Designing a minibinder against NADH-quinone oxidoreductase subunit C

The surface covered by this binder took in a stretch of beta sheet, a neighbouring helix and the surrounding loops of bacterial NADH-quinone oxidoreductase subunit C, a component of respiratory complex I.

The target sequence was: MTSEEIYNILQTKFGDKILGFESELPVESYIVADPMAIKDICLYLRNDENLKFDTLMCLSGVDDANGEKSKDEEDMDVITGGTLSVYYNLDSIELGHKINLKVSTPREDPKVESVESVWKCADWHEREVFDMFGTVFLNHPDLRRILMPEDWEAGYPLRKDYKNPEFYQGMKIPY

The 66-residue starting binder was: SYDEYLKKLAIYKLKFYYYFLKERNGNSEKMKKITEVFKEYLKEAEESDGRTALLYYISFYREFLN

In silico complex, binder last:
């Protein structure tokens, strides 16, 4: 089944929770979904007999950096508004077809429903995206930093306006 | 182990962002440079512990997706 056929099925099933279909070559096609409906959409994709998406290949964050750029009081770059996105690469090993999903969230309130209950490996992918971008995965069983220390107050290292801290726990960081 | 998990995650993310860039840049001169850095970082990440492998993926993202 093609990505466009699957998009039409999802649009019929979920209505306005399917926000679009991004299919401009040479970029792979992406089904754009509501971040608060992504779990229900993924459950349907996994369990439907004609879809059977049994495999999450990748779950990745991106800072779209499409907000307003300005300077703070210390003349450092700041991005206000715009979006952070999460990309899902799905495979049906049983049926031999693939799709990609995308959700986008406000930069200042980046909340997405967790898909950990759909594919268990999403647990650590979602923790990595939280750690690196600050996206909160709602109803995740143990959402905490996985790469940076749990008390890392400098922020989210893969955001485009991230500033390297001078100190960690009172000690100067040698960059 | 935790270290082996971090290493697998780092290598997987490095590959994802490489192919994300390849889709968007095609066979451009910019993409040739991205490919050279990717091959170097992939090799270094595979030969490193999990934390060091993560630093290679983070560096790759910050260099080319920022």
């Amino acid at each position: 089944m093609t990505s466009e056929e699957i998009y039409n099925i999802l649009q019929t099933k979920f209505g306005d929770k399917i926000l679009g279909f991004e299919s401009e070559l040479p970029v792979e096609s992406y089904i754009v979904a509501d971040p608060m409906a992504i779990k229900d959409i993924c459950l349907y994709l996994r369990n439907d007999e004609n879809l059977k998406f049994d495999t999450l290949m990748c779950l990745s964050g991106v800072d779209d950096a499409n907000g307003e750029k300005s300077k703070d009081e210390e003349d450092m770059d700041v991005i206000t508004g715009g979006t952070l996105s999460v990309y899902y690469n799905l495979d049906s090993i049983e049926l031999g077809h693939k799709i990609n999903l995308k959700v986008s969230t406000p930069r200042e309130d980046p909340k997405v429903e967790s898909v950990e209950s759909v594919w268990k490996c999403a647990d650590w992918h979602e923790r990595e995206v939280f750690d690196m971008f600050g996206t909160v995965f709602l109803n995740h069983p143990d959402l905490r930093r996985i790469l940076m220390p749990e008390d890392w107050e400098a922020g989210y290292p893969l955001r485009k306006d991230y500033k390297n801290p001078e100190f960690y726990q009172g000690m100067k960081i040698p960059y | 182990s935790y270290d082996e998990y971090l290493k697998k995650l780092a290598i997987y993310k490095l590959k994802f962002y490489y192919y994300f860039l390849k889709e968007r840049n095609g066979n451009s001169e910019k993409m040739k440079k991205i490919t050279e850095v990717f091959k170097e970082y992939l090799k270094e990440a595979e030969e490193s512990d999990g934390r060091t492998a993560l630093l290679y993926y983070i560096s790759f993202y910050r260099e080319f997706l920022n």

The binder faced the target with its first and third helices. Each mutant was made from the best design so far, called the parent, and compared with it. All structures, and all verdicts of stronger, weaker or unchanged binding, were computed rather than measured.

1. Leu9Met changed a first-helix leucine that rested against the target's Glu128. The mutant was expected to be a weaker binder, and the parent stayed. It could not be placed reliably on the target, so no contacts explained the loss.

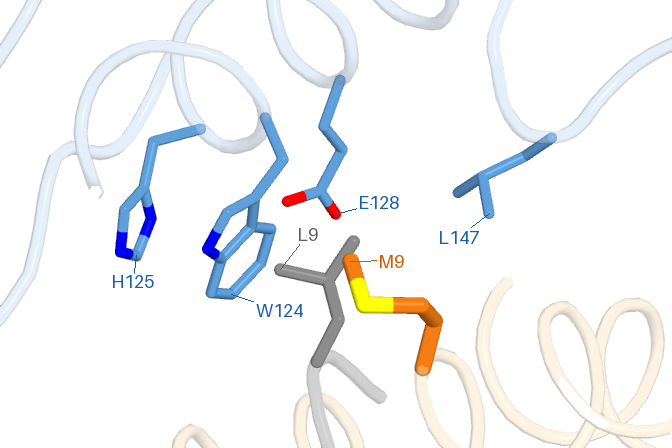
Leu9Met is shown near target Trp124, His125 and Glu128, with the old side chain gray, the new one orange and target residues blue. Here and below, any dashes link polar atoms that lie close in one sampled model; the discussion ignores those that don't recur across predictions.

2. In Tyr12Phe + Lys13Arg + Leu54Ile, the tyrosine had grazed target Met57 and Cys58, and the leucine had touched target Leu147. The lysine had formed a salt bridge with target Glu128 and a hydrogen bond to the backbone of target Leu59. A far weaker binder was expected, and it was set aside. No dependable arrangement emerged; arginine's broader tip may have fitted the lysine's site poorly, though it was never tested alone.

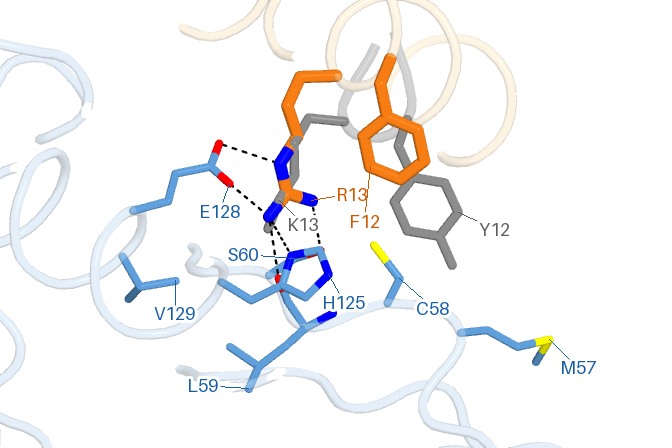
Lys13Arg and Tyr12Phe appear with target Met57, Cys58, Leu59 and Glu128.

3. Phe16Val replaced a first-helix ring that lay on the target's strand residues Ser60 and Tyr87. This mutant was expected to be a much weaker binder and was dropped. Its position on the target was uncertain, but short, branched valine probably could not cover the same surface.

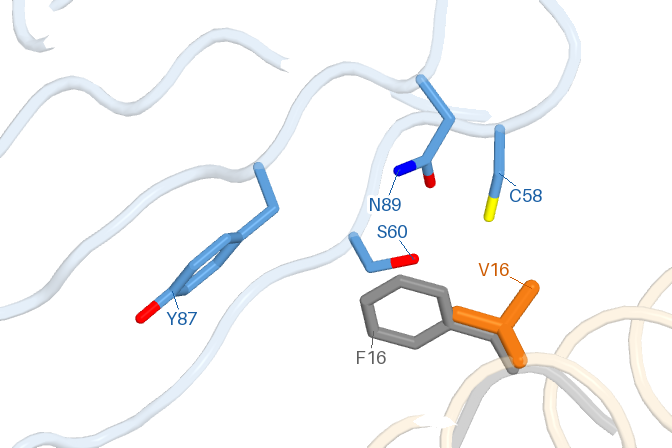
Phe16Val is laid onto the parent's pose beside target Ser60 and Tyr87.

4. Phe16Ser put a small polar group in place of that same ring over target Ser60 and Tyr87. Again the expectation was a far weaker binder, so phenylalanine remained. The complex could not be modelled with confidence. Since both a hydrophobic and a polar replacement had fared badly, the ring's size and shape seemed to matter.

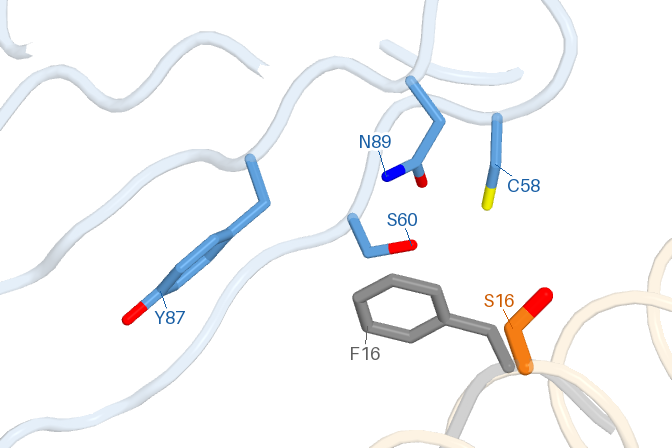
Phe16Ser is superimposed on the parent's pose near target Ser60 and Tyr87.

5. Lys13Gly + Phe16Met + Glu23Gly altered the lysine paired with target Glu128, the ring on target Ser60 and Tyr87, and a glutamate contacting the target loop at Val27 and Glu28. Expected to be a much weaker binder, the mutant was discarded. It had no trustworthy placement. Glycines remove side-chain contacts and tend to loosen helices, but the blame could not be divided.

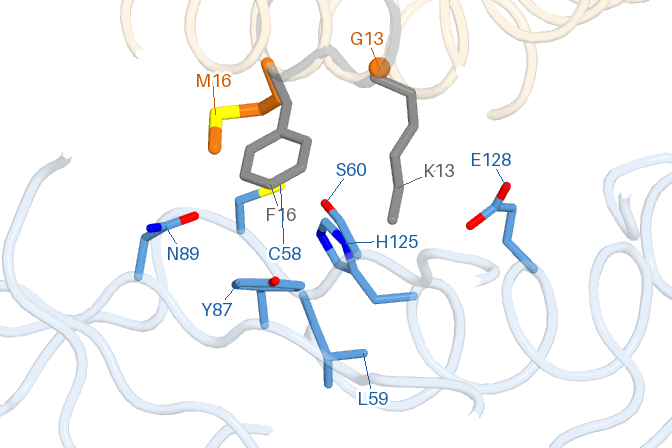
Lys13Gly and Phe16Met are overlaid on the parent's pose with target Ser60, Tyr87 and Glu128.

6. Tyr19Arg changed a first-helix residue with no lasting target contact. The mutant was expected to be a stronger binder and became the parent. The arginine made no consistent contact either, leaving the gain unexplained.

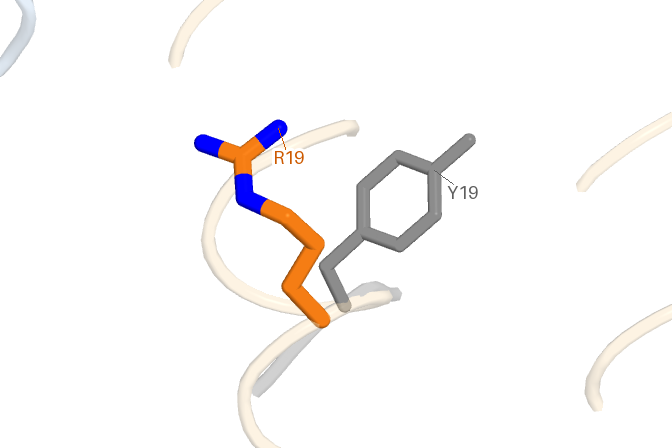
Tyr19Arg is shown with no target residue close enough to draw.

7. Tyr5Leu + Leu9Met + Glu23Asn spanned the first helix. The tyrosine had touched target Trp124, the leucine target His125 and Glu128, and the glutamate target Val27 and the like-charged Glu28. A far stronger binder was expected, and all three mutations were carried forward. Binder Leu5 kept the tryptophan contact, and Met9 now reached that ring too. Asn23 lay against target Leu25 and Val27, hydrogen bonding to target Tyr30 and the backbone of Val27 and Glu28. Trading charge repulsion for hydrogen bonds plausibly helped, although no mutation was isolated here. Leu9Met had been unfavorable alone, so either its context mattered or its companions outweighed it.

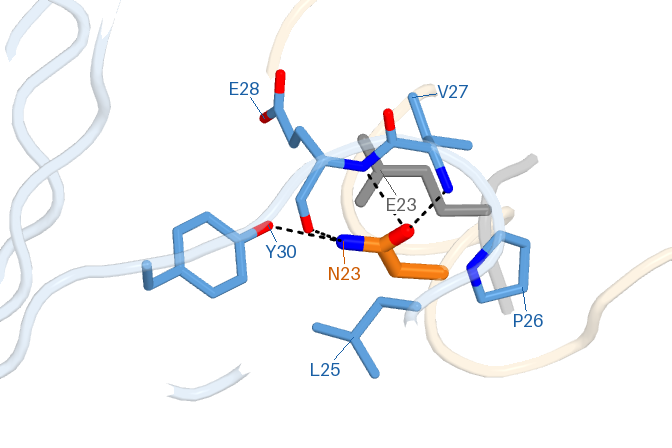
Glu23Asn appears beside target Leu25, Val27, Glu28 and Tyr30.

8. Arg19Lys + Phe20Leu + Ile58Arg replaced an arginine that by now touched target Val27 and paired with Glu28, a ring on target Val62 and Tyr87, and a third-helix isoleucine on target Met132 and Leu158. The result was expected to be a much weaker binder and was not kept. Binder Lys19 retained only the salt bridge, and Leu20 touched only target Val62. Arg58 kept the isoleucine's partners but brought a charge among hydrophobic side chains, one likely cost.

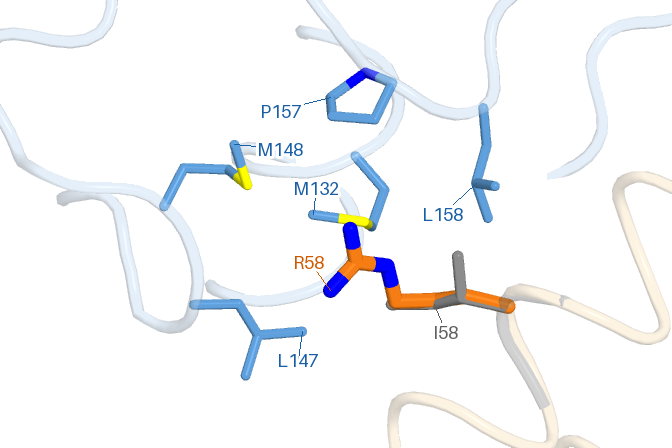
Ile58Arg is drawn with target Met132, Leu147 and Leu158.

9. In Leu5Gln + Lys13His + Lys22Ala, the leucine had touched target Trp124, and Lys22 target Val27. Lys13 had engaged target Cys58, Leu59, His125 and Glu128. The parent stood, as this was expected to be a far weaker binder. Gln5 lost its contact and Ala22 only brushed the target loop. His13 hydrogen bonded to target Ser60 and Glu128 but lacked the salt bridge and backbone bond, suggesting that lysine's reach and charge were useful.

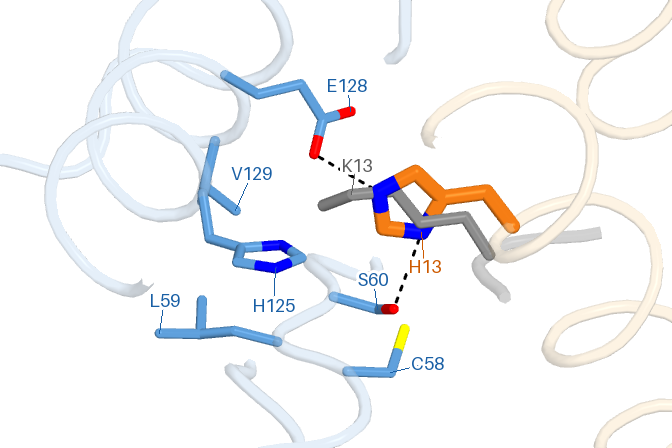
Lys13His is shown among target Leu59, Ser60, His125 and Glu128.

10. Asn23His + Arg62Leu + Asn66Leu changed three hydrogen-bonding residues, whose target partners were, respectively, the Val27 to Tyr30 region, Asn164 and Lys160. This mutant was expected to be a much weaker binder and was left behind. No reliable complex was obtained, so lost polar contacts were only a possible cause.

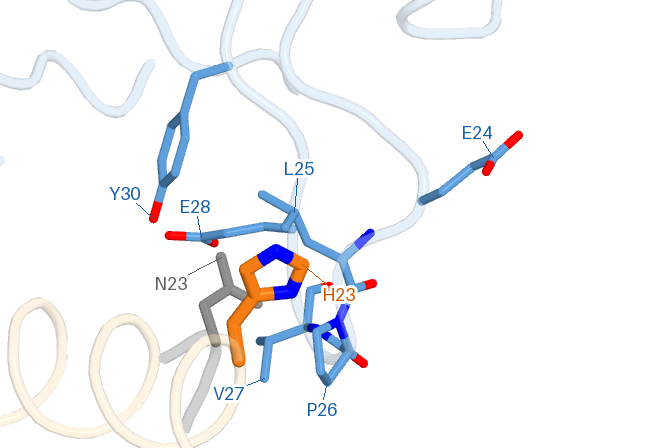
Asn23His is laid onto the parent's pose near target Val27, Glu28 and Tyr30.

11. Tyr2Glu exchanged a ring near the binder's amino terminus that leaned on target Trp124. A weaker binder was expected, and tyrosine stayed. The glutamate found no steady partner, probably because it could not reproduce the packing between two rings.

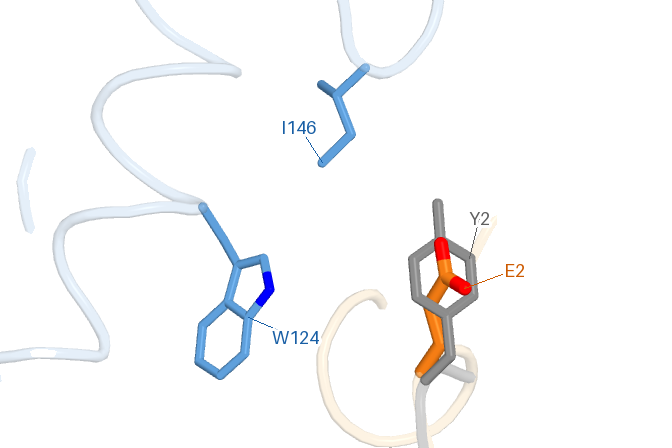
Tyr2Glu appears with target Trp124 and Ile146.

12. Phe20Asn replaced the ring covering target Val62 and Tyr87. It was expected to give a far weaker binder and was rejected. Asparagine held no lasting contact, and binder Leu5 and Met9 also lost touch with target Trp124. A short polar side chain apparently suited this hydrophobic patch poorly.

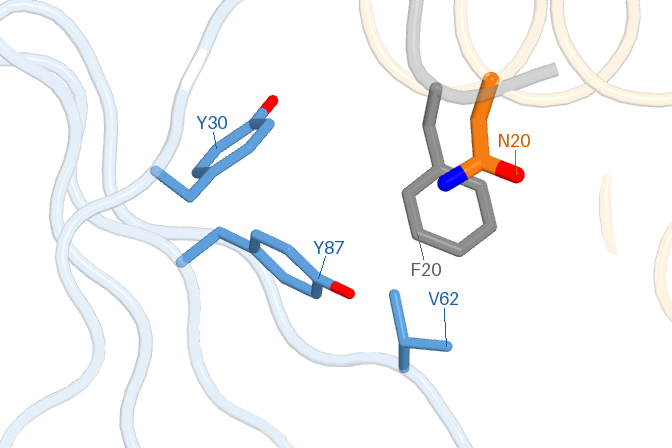
Phe20Asn is drawn beside target Tyr30, Val62 and Tyr87.

13. Phe16Tyr + Phe20Tyr + Tyr57Arg added hydroxyls to the rings lying over target Ser60, Val62 and Tyr87, and replaced a third-helix tyrosine hydrogen bonded to target Glu128. The mutant was expected to be a much weaker binder, leaving the parent in place. Its docking was uncertain. Burying unpaired hydroxyls may have been costly, but the arginine could equally have been responsible.

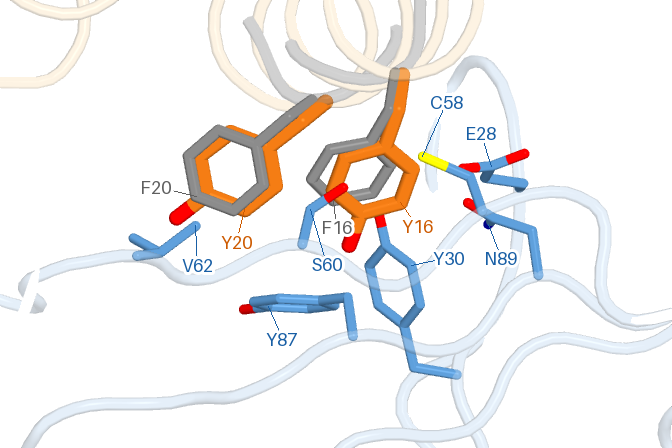
Phe16Tyr and Phe20Tyr are overlaid on the parent's pose with target Ser60, Val62 and Tyr87.

14. Tyr12Arg changed a first-helix ring that now sat against target Met57 and Cys58. Expected to be a stronger binder, this mutant became the parent. Arginine preserved both contacts and added a hydrogen bond to the backbone of target Met57. Its long stem could pack while its tip donated that bond, a likely source of the gain.

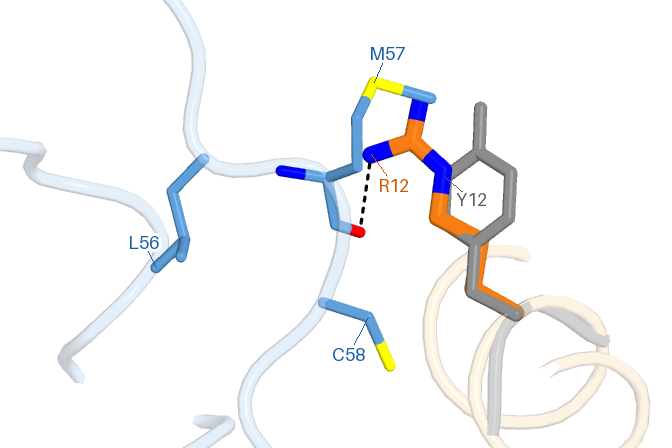
Tyr12Arg is shown with target Leu56, Met57 and Cys58.

15. In Leu5Glu + Phe20Leu + Tyr57Met, the leucine had touched target Trp124, the phenylalanine had covered target Val62 and Tyr87, and the tyrosine had hydrogen bonded to target Glu128. The combination was expected to be a stronger binder, and all three were adopted. Each new residue packed against the same partners, although the hydrogen bond disappeared. Binder Tyr2 gained contact with target Trp124, and binder Tyr61 with target Val62. Smaller side chains perhaps let the helices settle better, but none could be credited alone. Phe20Leu, also present in mutant 8, was evidently tolerable in this company.

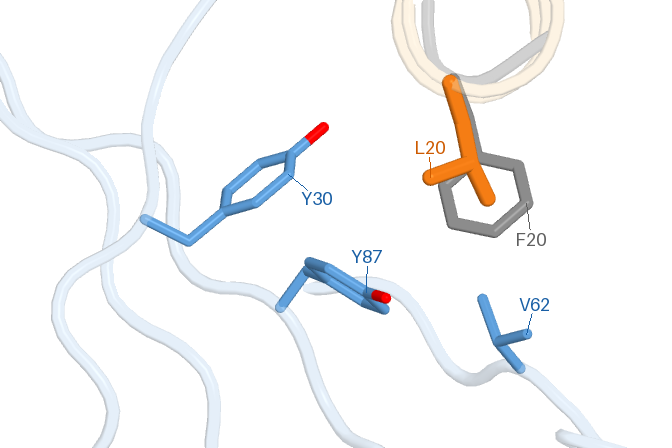
Phe20Leu appears beside target Tyr30, Val62 and Tyr87.

16. Tyr2Phe + Arg12Lys + Leu55His altered the ring on target Trp124, the arginine on target Met57 and Cys58, and a third-helix leucine on target Leu147. The mutant was expected to be a roughly equivalent binder, and the parent was retained. Phe2 and His55 kept those partners, and Lys12 still bonded to the backbone of target Met57, which probably explained the small difference.

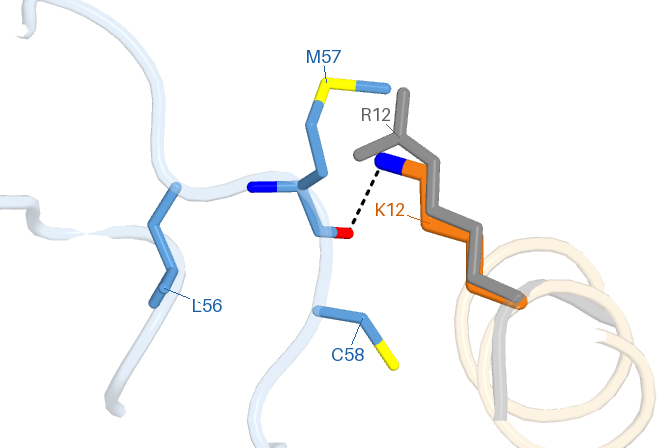
Arg12Lys is drawn with target Leu56, Met57 and Cys58.

The best design was mutant 15, which differed from the start by Tyr5Glu + Leu9Met + Tyr12Arg + Tyr19Arg + Phe20Leu + Glu23Asn + Tyr57Met. Its interface was confidently predicted, and it was expected to be a far stronger binder than the starting design.

Its sequence was: SYDEELKKMAIRKLKFYYRLLKNRNGNSEKMKKITEVFKEYLKEAEESDGRTALLYMISFYREFLN

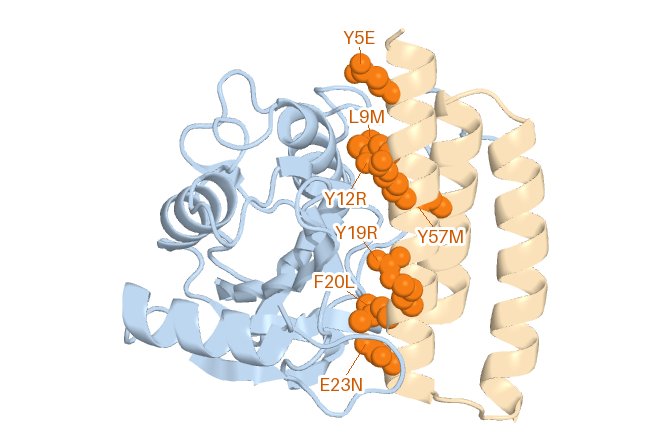
The whole final complex shows the target in pale blue, the binder in pale orange and side chains that differ from the start as orange spheres.

At the centre of the binder's first helix, the predictions favored Lys13 linking target Glu128 to the Leu59 backbone, Phe16 over target Ser60 and Tyr87, and hydrophobic leucine or phenylalanine at position 20. Around these they favored an aromatic ring at 2, arginine or lysine at 12 to bond with the target backbone, arginine at 19 and, as part of a combination, neutral asparagine at 23 beside target Glu28. On the third helix, binder Leu54, Ile58 and Tyr61 covered the hydrophobic patch of target Met132, Phe133, Leu147 and Leu158, though none was tested alone. The predictions argued against small residues at binder position 16, a short polar one at 20 and glutamate at 2. Less certainly, since these mutations came in groups, they also disfavored replacing Lys13 or placing a charge at binder position 58.